# Reading a minibinder interface on a DUF3617 protein

The surface this binder covers, on a DUF3617 family protein from Hyphomicrobiales, is a patchwork of strands and loops. It mixes nonpolar side chains with acidic ones and exposed backbone, and a charged helical stretch lies at one edge.

Target sequence: MTRFSNKFIQAGLIASGISAFLLGAPIAMSAQPEIPAGAGISSWVDNGSGGKYTLQILEGTLPEAGTSVTAKVLSDSNCAPDEEGINHCENVIRMPDGSKLKGIDNHRMSVNRCLLAGEKVTISRLTDGWATVLTKDAKKSK

Starting binder: QTLLEQYFELEQQGKQDDPRVKELLQQMEAQKPNLSGAERIEVEVYRDKYEQYLEFRRREEQEQ

The two are predicted to dock like this:
Amino acid sequence: MTRFSNKFIQAGLIASGISAFLLGAPIAMSAQPEIPAGAGISSWVDNGSGGKYTLQILEGTLPEAGTSVTAKVLSDSNCAPDEEGINHCENVIRMPDGSKLKGIDNHRMSVNRCLLAGEKVTISRLTDGWATVLTKDAKKSK
Amino acid sequence: QTLLEQYFELEQQGKQDDPRVKELLQQMEAQKPNLSGAERIEVEVYRDKYEQYLEFRRREEQEQ
Repeated sequence: MTRFSNKFIQAGLIASGISAFLLGAPIAMSAQPEIPAGAGISSWVDNGSGGKYTLQILEGTLPEAGTSVTAKVLSDSNCAPDEEGINHCENVIRMPDGSKLKGIDNHRMSVNRCLLAGEKVTISRLTDGWATVLTKDAKKSK
Repeated sequence: QTLLEQYFELEQQGKQDDPRVKELLQQMEAQKPNLSGAERIEVEVYRDKYEQYLEFRRREEQEQ
């Protein structure tokens, strides 16, 4: 998954398997995806407000619509911001059945913190390819 | 292996409590004048994330 942002200008890790494909795929991919209906925000800057995150799911299976599960964030990485200052943090999350989700937290980390390794969260399906992730702060705000 | 690469490996493994994380961040901060603009942005992001992690830990401990 490469945006601008074939993420590694540095010589460090050569992700040779990432992309034999050229940047500029014709799908007109922007640095920021469209915000899905029902997210309750109008800008990715506000993602994480009140402890509620809309997570773009790249891999893994979400719970059935109308259900939620408690899961654990395993990692938070690749948070370098795009040209507009939006971070696209990659989160790996362990689901209660042992499977893993991989998703992107599009947010501005100076406004709302990242989802953190070790953190327990509640995950539900927002729509296909998108999750609502609730932190402990979201439960307190009720 | 660069300091950035060493930090990235710990981050990918979720090892924010490893004492090497703080040490690597300190070393990267000392090297900032020698880093490219892109590398400086990464160092700043990693430092900010570490500070967020420490604050999260502090809040969790106070609630016990």

The 64-residue binder lays helix 3 across target loop residues C79, P81, M109, C114 and L116, reaching K136, D137 and K140 in the helical stretch. Binder helix 1 meets target S77 and N78. Throughout, positions up to 64 are the binder's, and higher numbers are the target's. All structures and outcomes here come from computation, with nothing measured at the bench.

## E11Q/F56E

Problem: E11, in helix 1, rests against target S77, and F56, in helix 3, against L116 and E119. What happens with E11Q/F56E?

Solution: The mutant ranks far lower than the start and has no reliable predicted pose. A carboxylate probably suits neither nonpolar L116 nor acidic E119, though either mutation could be responsible.

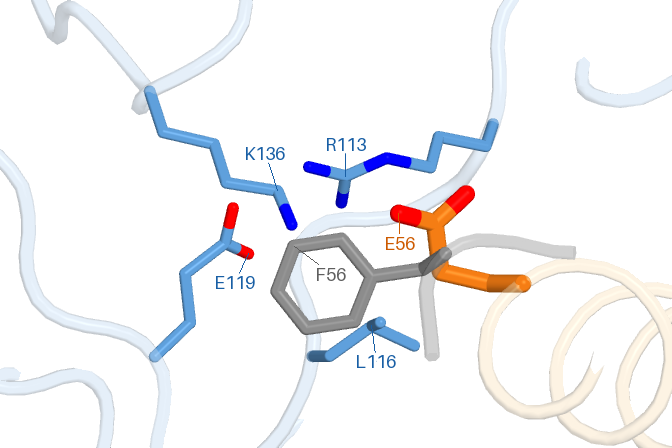
F56E near target R113, L116, E119 and K136, with the old side chain gray, the new one orange and target residues blue. These views use one predicted model apiece and draw its polar contacts as dashes; the text counts only contacts that most of the models share.

## F56R

Problem: F56R alone trades the ring lying on target L116 and E119 for a long, positive side chain. How does it compare with the start?

Solution: It ranks far lower, and the binder cannot be placed with confidence. Arginine could in principle pair with E119, so the result suggests that nonpolar packing matters more here than complementary charge.

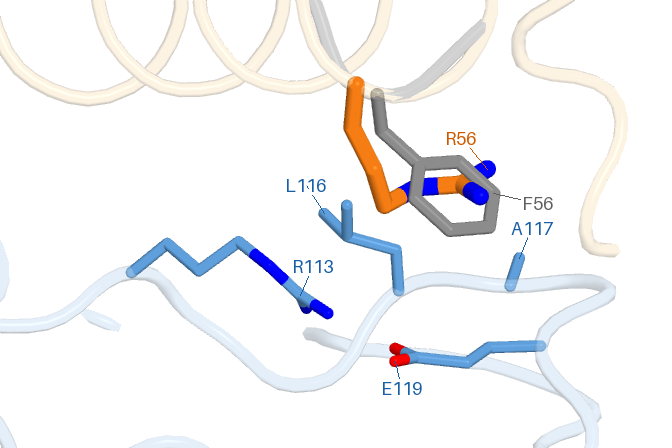
F56R laid onto the earlier design's pose, near target R113, L116, A117 and E119.

## F8S/D48M

Problem: F8, in helix 1, leans on target N78, while D48, in helix 3, hardly reaches M109. What does F8S/D48M do?

Solution: Ranking far higher, this becomes the best design so far. M48 settles against M109 and S110, while S8 only grazes N78. Binder K49 loses contact with M109, and E63 its salt bridge to K140. A longer, nonpolar side chain plausibly fits M109 better than aspartate does, but the two mutations' contributions cannot be separated.

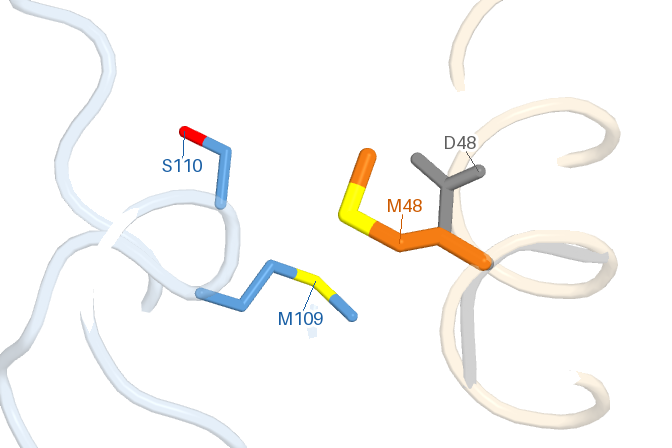
D48M beside target M109 and S110.

## Q12K/E42Q

Problem: Q12, in helix 1, skims target S75, S77 and N78, and E42, in helix 3, makes no lasting contact. Does shifting the charge with Q12K/E42Q matter?

Solution: The pair ranks higher and is carried forward. K12 only brushes S75 and S77, and Q42 still has no steady partner, so direct contacts do not explain the gain.

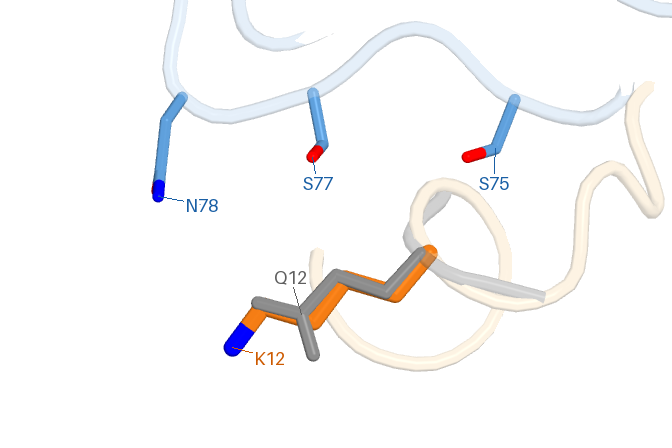
Q12K near target S75, S77 and N78.

## Q16M

Problem: Q16 sits in a binder loop, in faint contact with target A117. Where does the less polar Q16M fall?

Solution: It ranks higher and joins the best design so far. M16 remains at the fringe of A117, but binder Q52 now also lies against L116, so the benefit may be indirect.

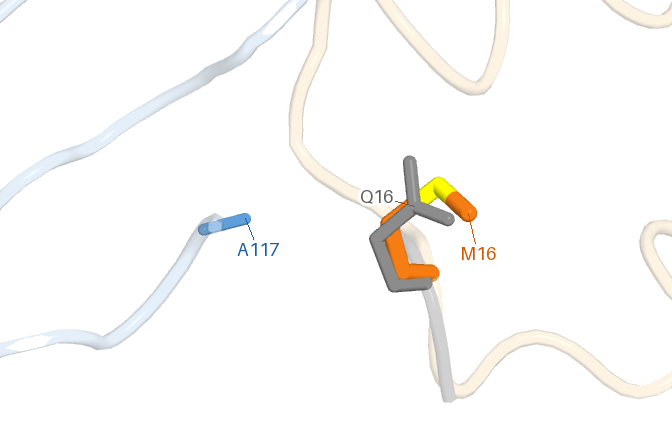
Q16M near target A117.

## E11Y/V45Y

Problem: E11 touches target S77, and V45, in helix 3, nestles against C79 and M109. What follows when E11Y/V45Y puts rings at both?

Solution: The mutant ranks far lower, with no trustworthy pose. Tyrosine may be too bulky for valine's place, although the change at position 11 could also contribute.

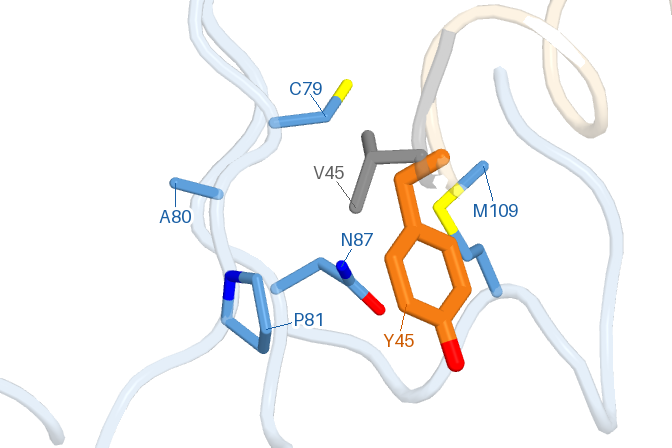
V45Y laid onto the earlier design's pose, near target C79, A80, P81, N87 and M109.

## K49H/Q52Y

Problem: In helix 3, K49 forms a salt bridge with target D76, hydrogen-bonds to its backbone, and touches C79 and C114. Q52 hydrogen-bonds to the backbone of M109 and C114 and contacts R113 and L116. How does K49H/Q52Y fare?

Solution: It ranks about the same and is not kept. H49 hydrogen-bonds to D76 without the salt bridge, and Y52 keeps the bond to M109 but not to C114. Binder M48 leaves S110, while K12 gains a backbone hydrogen bond with S75 and Y53 meets A117. Gains and losses may roughly cancel.

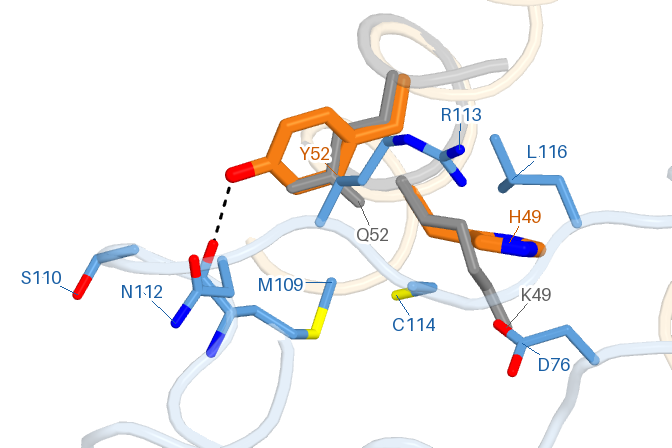
K49H/Q52Y among target D76, M109, R113, C114 and L116.

## V45F

Problem: V45F enlarges the side chain on target C79 and M109 while keeping it nonpolar. Which way does the design move?

Solution: It ranks lower. F45 adds contacts with A80 and P81, but packing is lost between binder I41 and P81, K49 and D76, and Q52 and L116. The ring seems to gain its contacts at its neighbours' expense.

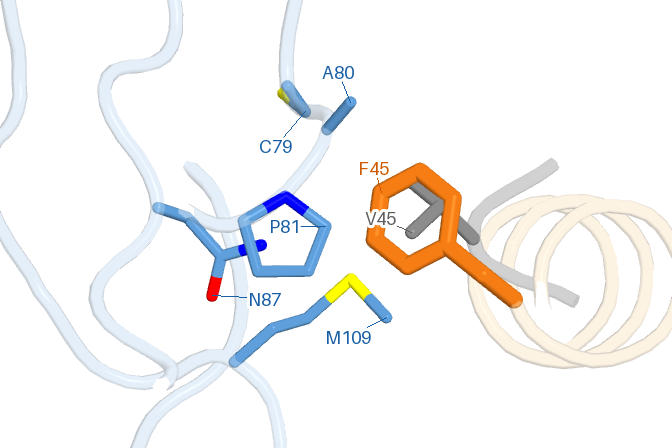
V45F beside target C79, A80, P81, N87 and M109.

## Q52G/F56H

Problem: Q52 bonds to the target backbone at M109 and C114, and F56 now covers L116, G118 and E119. What comes of Q52G/F56H?

Solution: This mutant ranks far lower. G52 loses both hydrogen bonds and scarcely meets L116, while H56 retains L116 and E119 but not G118. The missing bonds and the more polar ring could each carry a cost.

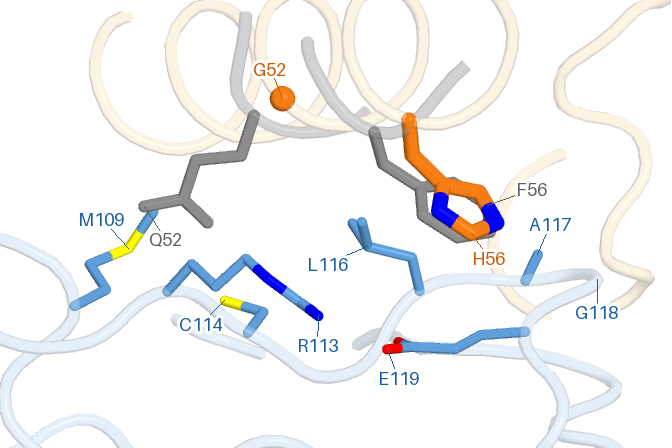
Q52G/F56H near target M109, C114, L116, G118 and E119.

## I41F/V45R

Problem: I41, in helix 3, sits on target P81, one turn from V45 on C79 and M109. What is the effect of I41F/V45R?

Solution: The design ranks lower. R45 hydrogen-bonds to the C79 backbone and spreads onto A80 and P81, but F41 has no stable contact and binder K49 stops packing against D76. Crowding at position 45 is again plausible, though not isolated here.

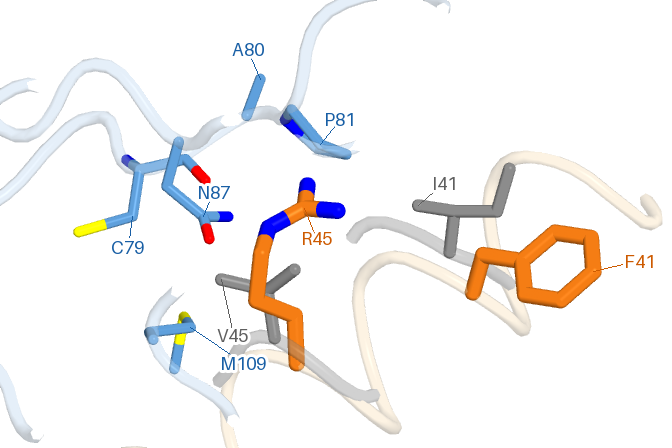
I41F/V45R near target C79, A80, P81 and M109.

## E63D

Problem: In the best design so far, E63, at the end of helix 3, forms salt bridges with target K136 and K140. What if E63D shortens it?

Solution: The ranking is essentially unchanged, and E63 stays. D63 no longer packs against K136 but keeps both bridges, suggesting that charge counts for more than reach here.

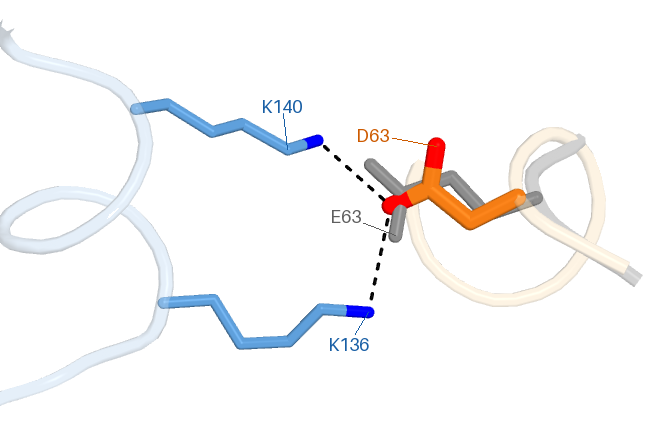
E63D beside target K136 and K140.

## K12Q

Problem: K12 lightly touches target S75, S77 and N78. What happens when K12Q restores glutamine?

Solution: The two rank about level, so K12 remains. Q12 rests on S77. Lysine thus appears dispensable in this background, hinting that the earlier gain from Q12K/E42Q did not depend on it.

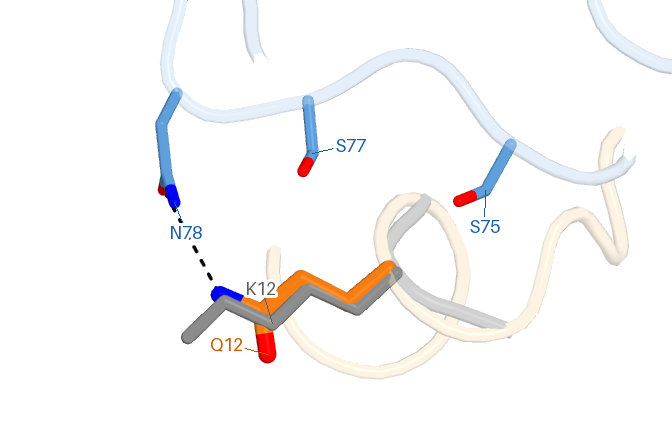
K12Q near target S75, S77 and N78.

## M48E

Problem: M48 lies against target M109 and S110. How does M48E, of similar length but negatively charged, compare?

Solution: It ranks much the same, and M48 is retained. E48 reaches both partners. Since the shorter aspartate hardly reached M109, length may matter more here than being nonpolar.

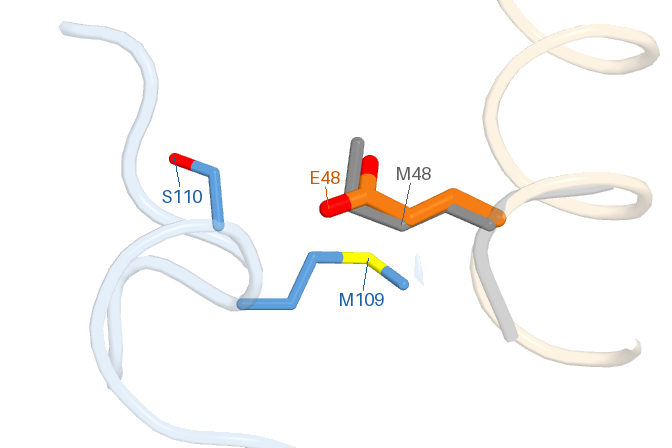
M48E beside target M109 and S110.

## V45F/Y53Q

Problem: V45 contacts target C79 and M109, while Y53, in helix 3, just grazes L116 and A117. Where does V45F/Y53Q land?

Solution: It ranks far lower, although Q53 hydrogen-bonds to the A117 backbone. F45 touches P81 and M109, and binder I41 again loses P81. The drop exceeds that of V45F alone, suggesting that Y53 contributes something its sparse contacts do not reveal.

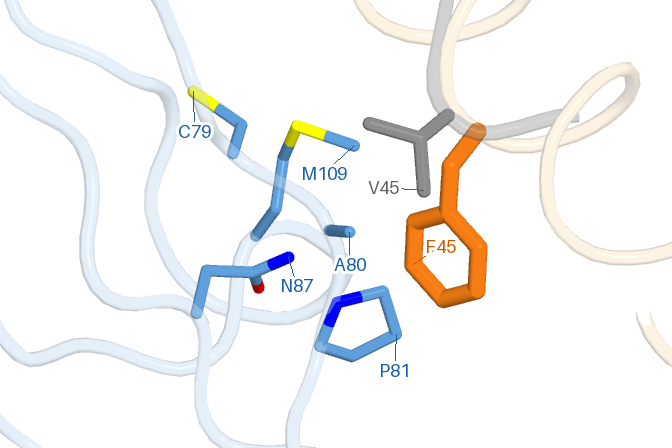
V45F among target C79, A80, P81, N87 and M109.

## E11L/F56D

Problem: E11L/F56D puts leucine where E11 meets target S77, and aspartate where F56 meets L116, G118 and E119. What is the result?

Solution: The mutant ranks far lower, and no dependable pose emerges. E11L is not tested alone, but the outcome fits the other replacements of F56, all more polar and all far lower.

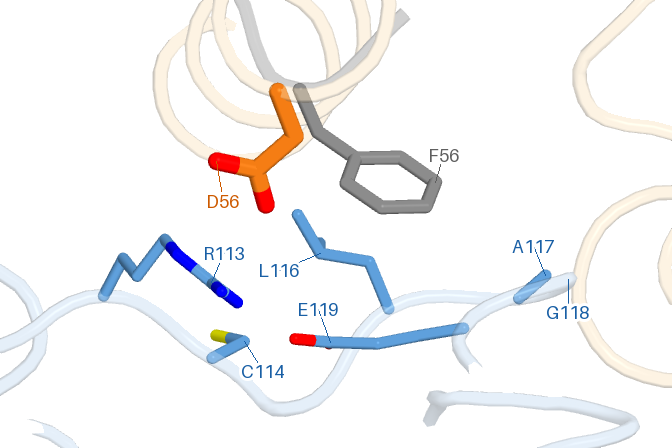
F56D laid onto the earlier design's pose, near target L116, G118 and E119.

## G14F/M48V

Problem: G14, in a binder loop, is in marginal contact with target L74, S75 and A117, and M48 spans M109 and S110. How does G14F/M48V rank?

Solution: Far lower. F14 presses against L74 and S75, while V48 keeps M109 but loses S110. Valine's short reach, the loss of glycine from the loop, or both may be to blame.

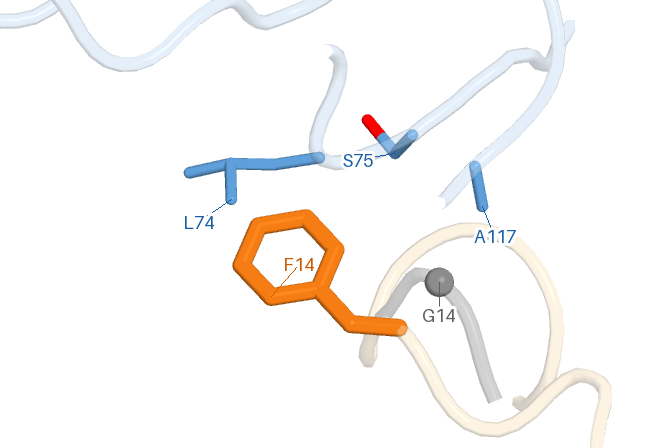
G14F near target L74, S75 and A117.

## G14Y

Problem: G14Y changes only the glycine that skirts target L74, S75 and A117. What does a ring do here with M48 intact?

Solution: This too ranks far lower. Y14 finds no consistent target partner, and binder K49 picks up M109, which explains little. The loop may need glycine's small size or backbone freedom.

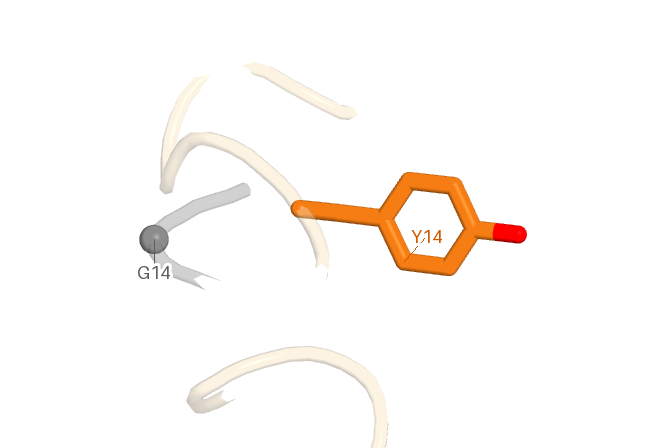
G14Y with the old binder laid onto the new pose and no target residue close enough to draw.

## What this target wants from a binder

The best design overall carries F8S/Q12K/Q16M/E42Q/D48M. It ranks far higher than the start, and its interface is predicted with confidence.

Final binder: QTLLEQYSELEKQGKMDDPRVKELLQQMEAQKPNLSGAERIQVEVYRMKYEQYLEFRRREEQEQ

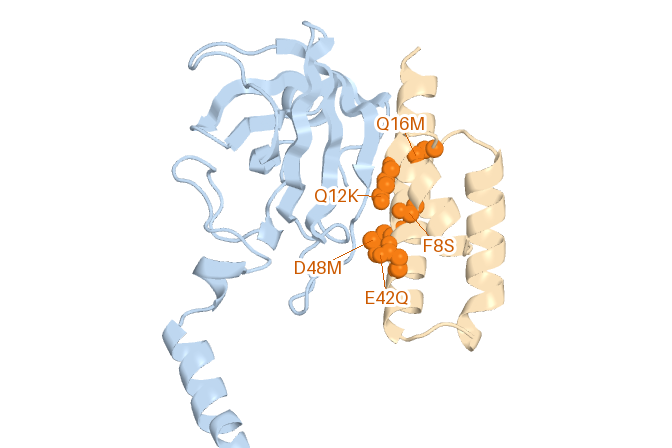
The final complex, with the target pale blue, the binder pale orange and side chains that differ from the start as orange spheres.

The predictions favor an interface carried by helix 3. It has phenylalanine at 56 over target L116, compact valine at 45 against C79 and M109, and I41 on P81. Position 48 appears to need enough length to reach M109 and S110, which methionine and glutamate both supply.

Polar contacts surround this packing: K49 pairs with target D76, and Q52 bonds to the backbone of M109 and C114, although histidine and tyrosine together rank comparably. At the helix end, R59 pairs with target D137, E60 with K136, and either acidic residue at 63 with K136 and K140.

The predictions disfavor charged replacements for F56, bulky residues at 45 and aromatic rings at 14. Less certainly, they argue against stripping the side chain from 52 or replacing Y53.